# A nanobody against the strands of a DUF6406 protein

The starting design was a 122-residue nanobody, modelled against a DUF6406 domain-containing protein from Actinomadura. The structures and binding effects described here are all computer predictions, not experimental findings.

Target sequence: MAVHNVVLQRNMQRQTEYARFMAPHARDTGDPRGPEVTLVTVVNGDENRHVLHRGDRFSVGEETWQVDRAELIGDTDWAVYLNRVA

Starting nanobody: QVQLQESGGGLVQAGGSLRLSCAASGRTSSIYLMGWFRQAPGKEREFVAAVEWRDGVTYNADSVKGRFTISRDNAKNTVSLQMNSLKPEDTAVYYCAASRPNGFFPRSINYWGQGTQVTVSS

Predicted complex (target, then binder):
Amino acid sequence: MAVHNVVLQRNMQRQTEYARFMAPHARDTGDPRGPEVTLVTVVNGDENRHVLHRGDRFSVGEETWQVDRAELIGDTDWAVYLNRVA
Amino acid sequence: QVQLQESGGGLVQAGGSLRLSCAASGRTSSIYLMGWFRQAPGKEREFVAAVEWRDGVTYNADSVKGRFTISRDNAKNTVSLQMNSLKPEDTAVYYCAASRPNGFFPRSINYWGQGTQVTVSS
């Protein structure tokens, strides 16, 4: 099964042929699933915002993605790990 | 076991363009992301742009979106950074960087180049 492993960091946007991915915010809310992340995706100029935790799925065009995990790094940074599941 | 060699820095007027290149040699099959950081005087190194070595997917810092374009040439194990519409705040030492899949921040970088100065005058 082909899985696209992606790491998004603060102040970084990922650009594919058809989509942009960004993780503009993440924070610890005490949720047992780990940090809450805000993801923004742009497909054909259409921006979508997603508030997600580990295990949550979201769509990018016809693709389905899942948050594998998020890590807060020091006081100011984060990394969000995503997999394409369909 | 990866060596990185930068080229292309220099002095340019605001609104101008420069193209940076970075050649990788050694055990390049271990590279996941390759790209650029920059460091202005008195500041920490900050991410500029990167490309996935295998898939060619690109990443840009918010501050350079639309002005800088990273590209790769896998046949020559090189990445290039086309810098357009340069501003004085782009003045910095630009460092080529390559990493394994652990994120792309200064502490996670496995290999650094020596740096090349870019100076943008008004």

Residues are numbered sequentially along each chain, without an antibody numbering scheme.

The nanobody sat mainly against the target's strands. Its CDR2 loop and neighbouring framework ran alongside target residues Asn11 to Thr16, pairing backbone to backbone through Thr58 and Asn60, while its Glu52 formed a salt bridge with the target's Arg14. CDR1 reached the target's Asn5, and CDR3 met Gln9 and Ile73.

## The aromatic pair and its CDR3 surroundings

Binding under the binder replacement Phe104Trp was predicted to be roughly preserved. Phenylalanine had made a backbone hydrogen bond to the target's Gln9, whereas tryptophan rested against Val6. The larger ring may have traded one contact for another, and the starting design remained the current lead.

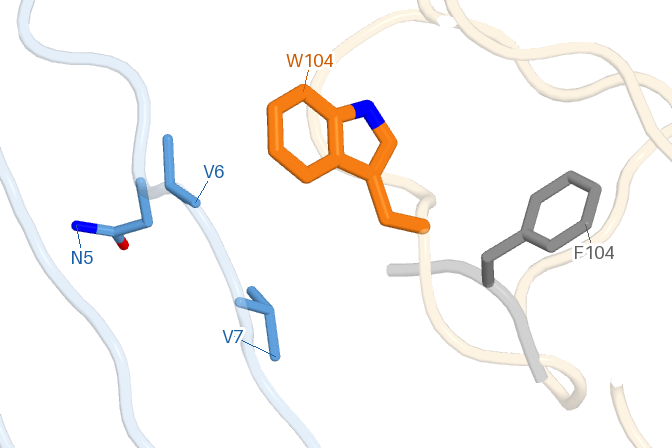
Phe104Trp near target Asn5, Val6 and Val7, with the old binder laid onto the new pose, the old side chain gray, the new one orange and target residues blue. Each close-up shows one of several predicted models, with close polar atoms joined by dashes; the text follows the consensus of the predictions, so the two can differ.

With Phe105Tyr engineered into the binder, the target was expected to find it a looser partner. Phe105 had lain against the target's Gln9 and Ile73, but the tyrosine variant could not be placed reliably. An added hydroxyl may be awkward on this partly greasy surface.

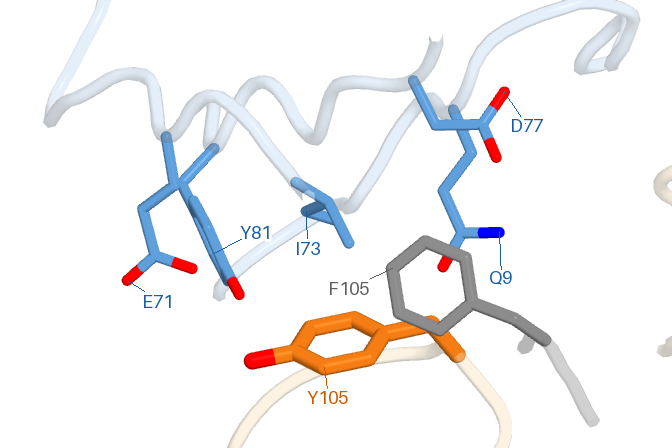
Phe105Tyr with target Gln9, Glu71, Ile73, Asp77 and Tyr81.

The Pro101Asp variant was predicted to bind more tightly than the current lead, and took its place. Neither residue touched the target consistently, so the contacts do not explain the gain. Removing proline's backbone constraint might have let CDR3 settle differently.

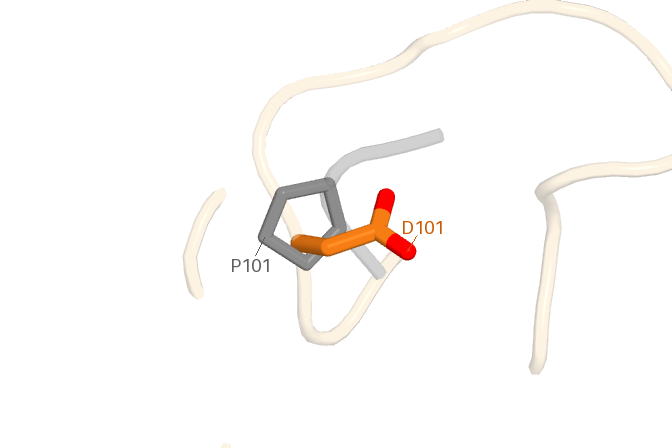
Pro101Asp, with no target residue close enough to be drawn.

Let's talk about Phe105Gly, which badly hurt modelled binding. In the current lead, the ring leaned on the target's Gln9; with glycine, no dependable binding arrangement emerged. Deleting the side chain probably cost buried surface and loosened the loop.

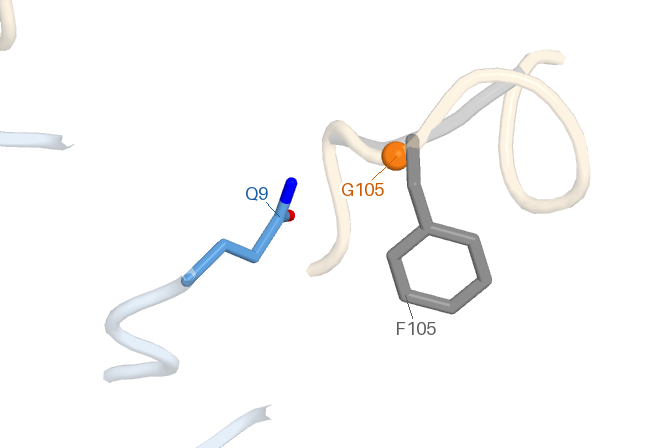
Phe105Gly laid onto the earlier design's pose, beside target Gln9.

Predicted binding under Phe104Ser was severely impaired. The original residue hydrogen-bonded to the target's Gln9 through backbone, and the variant's position was uncertain. Serine has the same backbone groups, so the ring itself seems to have mattered, perhaps by supporting the loop's shape.

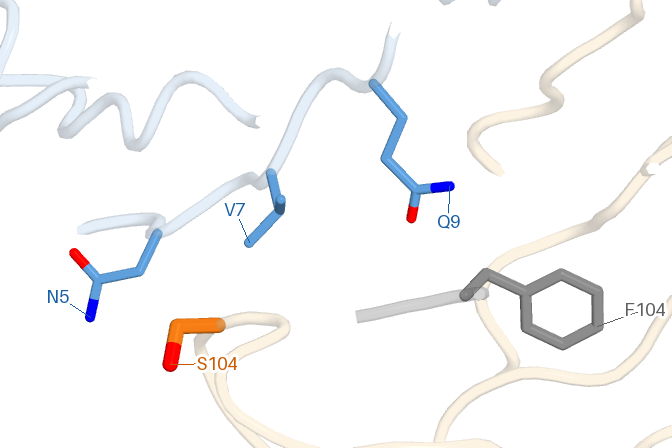
Phe104Ser laid onto the earlier design's pose, with target Asn5, Val7 and Gln9.

When Phe105Tyr was engineered into the lead carrying Asp101, it again made for a looser predicted partner. Phenylalanine's contact with the target's Gln9 gave way to an uncertain placement, suggesting that the hydroxyl was unwelcome in either version of the loop.

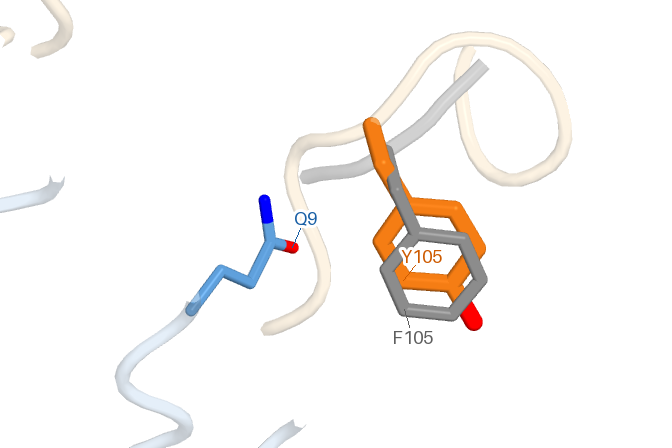
Phe105Tyr beside target Gln9.

The Phe104Asp variant was expected to bind far less tightly than the current lead. Where phenylalanine had offered its backbone bond to the target's Gln9, aspartate yielded no trustworthy complex. Alongside tryptophan and serine, this pointed to a need for aromatic bulk that small polar residues could not supply.

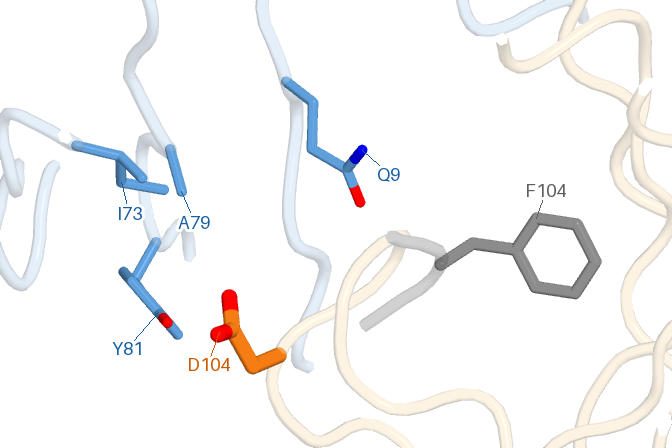
Phe104Asp laid onto the earlier design's pose, with target Gln9, Ile73, Ala79 and Tyr81.

## CDR2 along the target strand

The next step, Arg54Lys, made little difference to computed binding and was not kept. Neither side chain held a lasting contact with the target, so swapping one flexible, positive residue for another presumably disturbed little.

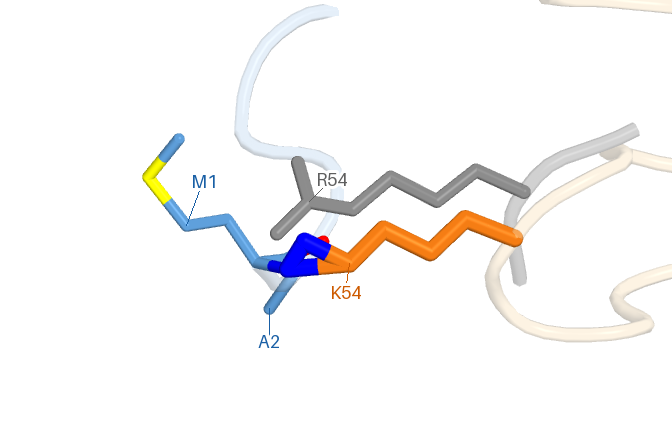
Arg54Lys with target Met1 and Ala2.

Binding under Tyr59Phe was predicted to be greatly impaired. Tyr59 had nestled against the target's Val6, Met12 and Arg14 and hydrogen-bonded to Arg14, while the phenylalanine variant had no convincing placement. Only the hydroxyl was removed, suggesting that this polar group helped anchor the ring.

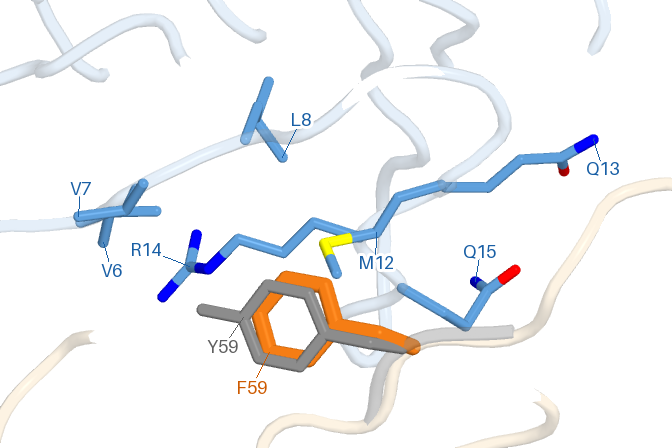
Tyr59Phe laid onto the earlier design's pose, with target Val6 to Leu8 and Met12 to Gln15.

Engineering in Thr58Arg gave the target a tighter predicted partner, and this variant became the current lead. Both residues made the same backbone-to-backbone hydrogen bond with the target's Gln15. That pairing can accommodate different side chains, but no new contact accounted for arginine's advantage.

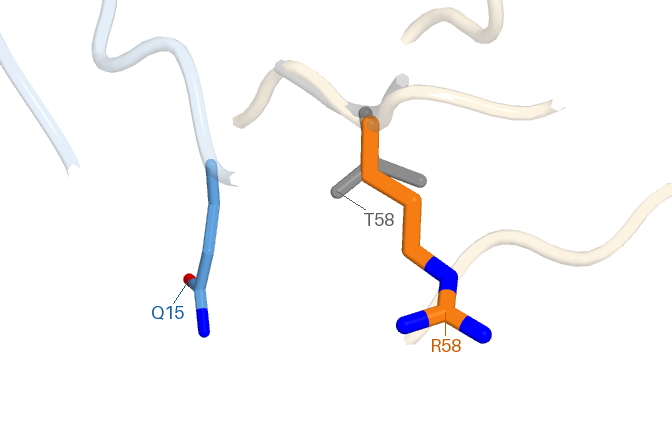
Thr58Arg beside target Gln15.

## CDR3 against the sheet

The Phe105Arg variant was expected to bind less tightly than the current lead. Here phenylalanine covered the target's Val7, Gln9, Ile73 and Ala79, while arginine retained only Gln9 and Ile73. Its long carbon stem could probably mimic part of the ring, but its charged tip seemed poorly suited to a largely nonpolar patch.

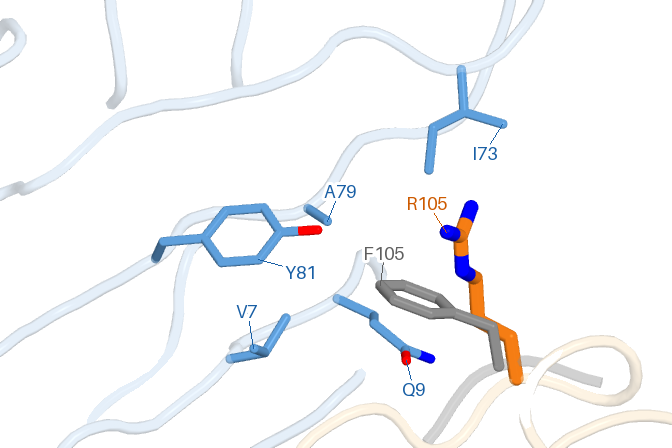
Phe105Arg with target Val7, Gln9, Ile73, Ala79 and Tyr81.

Consider Asn102Tyr, which left modelled binding about the same. Tyrosine kept asparagine's contact with the target's Asn5 and Val7 but lost its hydrogen bond to the Asn5 backbone. Elsewhere, the binder's Glu52 gained a hydrogen bond to the target's His4, possibly offsetting that loss. The lead kept Asn102.

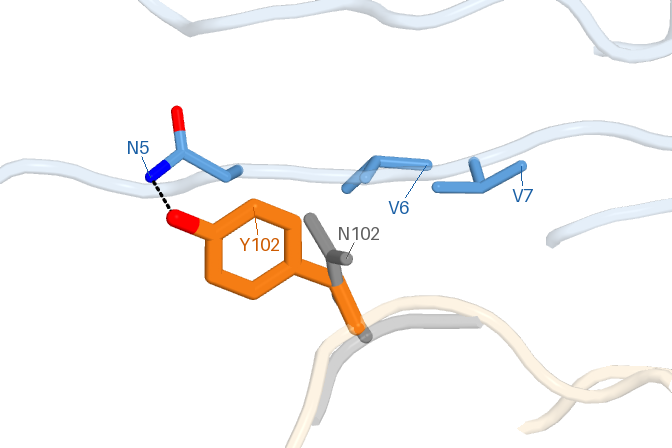
Asn102Tyr with target Asn5, Val6 and Val7.

Predicted binding under Asn102His was also essentially preserved, leaving the lead unchanged. Histidine, which can donate hydrogen bonds as asparagine does, maintained the bond and contact with the target's Asn5 but gave up Val7. The binder's Lys65 also lost its packing against the target's Arg20, apparently at little cost.

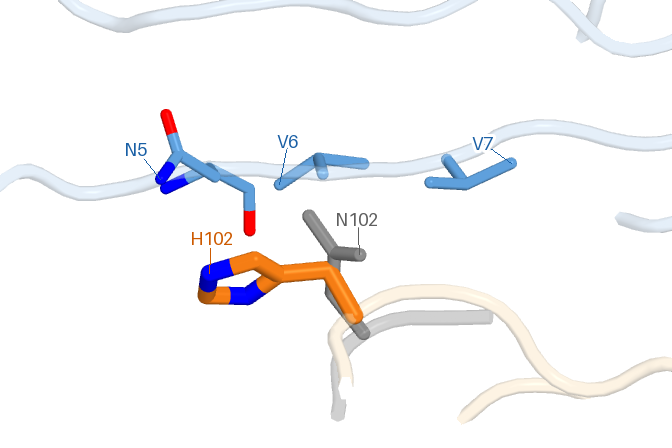
Asn102His with target Asn5, Val6 and Val7.

## The CDR2 turn

With Asp55Asn engineered in, the target was expected to find the binder much the same partner, and Asp55 stayed. Aspartate had no stable target contact, and asparagine merely grazed the target's His4. The hydrogen bond from the binder's Glu52 to His4 appeared again without a clear benefit. The charge at position 55 seemed dispensable.

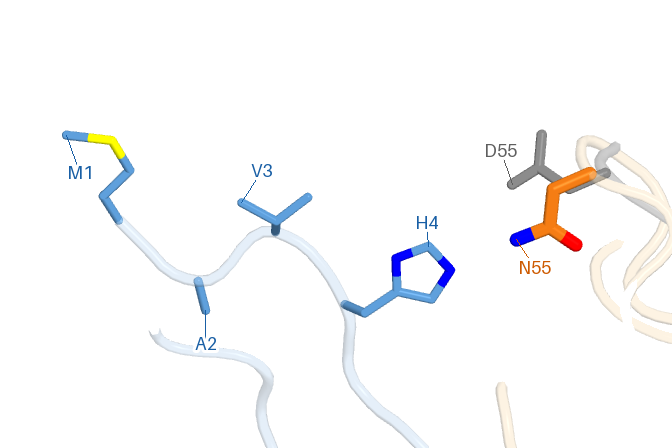
Asp55Asn with target Met1, Ala2, Val3 and His4.

The Val57Ser variant was predicted to bind much less tightly than the current lead. Valine had fitted against the target's Arg14 and Thr16, whereas serine left the complex poorly defined. A branched, nonpolar side chain likely suited the carbon portions of those residues, and valine's preference for extended backbone may have helped too.

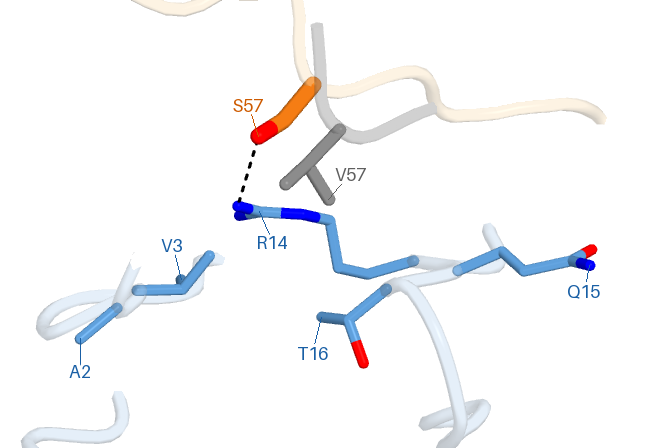
Val57Ser laid onto the earlier design's pose, with target Ala2, Val3, Arg14, Gln15 and Thr16.

## The CDR3 rim

Then there was Gly103Arg, which helped computed binding and was carried forward. Glycine had only brushed the target's Val7, and arginine lightly touched both Val7 and Tyr81. Contacts this faint hardly explain the gain, though replacing glycine may have stiffened the loop.

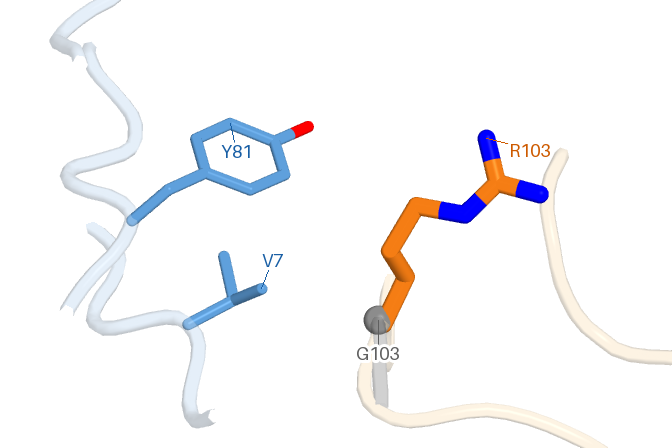
Gly103Arg with target Val7 and Tyr81.

## What this target asks of a binder

The best design overall combined Thr58Arg, Pro101Asp and Gly103Arg. Its predicted binding was far better than the starting design's, although its modelled interface carried only moderate confidence.

Final nanobody: QVQLQESGGGLVQAGGSLRLSCAASGRTSSIYLMGWFRQAPGKEREFVAAVEWRDGVRYNADSVKGRFTISRDNAKNTVSLQMNSLKPEDTAVYYCAASRDNRFFPRSINYWGQGTQVTVSS

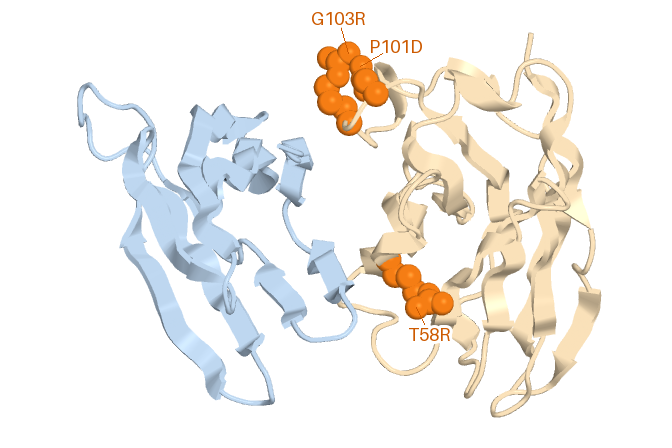
The whole final complex, with the target pale blue, the binder pale orange and side chains that differ from the start as orange spheres.

The predictions favor a binder that pairs its backbone with the target's Gln13 and Gln15, through positions 60 and 58, and surrounds the target's Arg14. There the binder's Val57 supplied a branched nonpolar surface, Tyr59 a ring with a hydroxyl, and Glu52 a negative charge, though Glu52 was never varied. In CDR3, they favor a large aromatic at 104 and phenylalanine at 105, facing the target's Gln9, Ile73 and Ala79.

Arg58, Asp101 and Arg103 each improved predicted binding for reasons the contacts left unclear, while positions 54, 55 and 102 tolerated the replacements tried. The models argue against serine at 57, removing the hydroxyl at 59, small polar residues at 104, and adding a hydroxyl, introducing a positive charge or deleting the side chain at 105.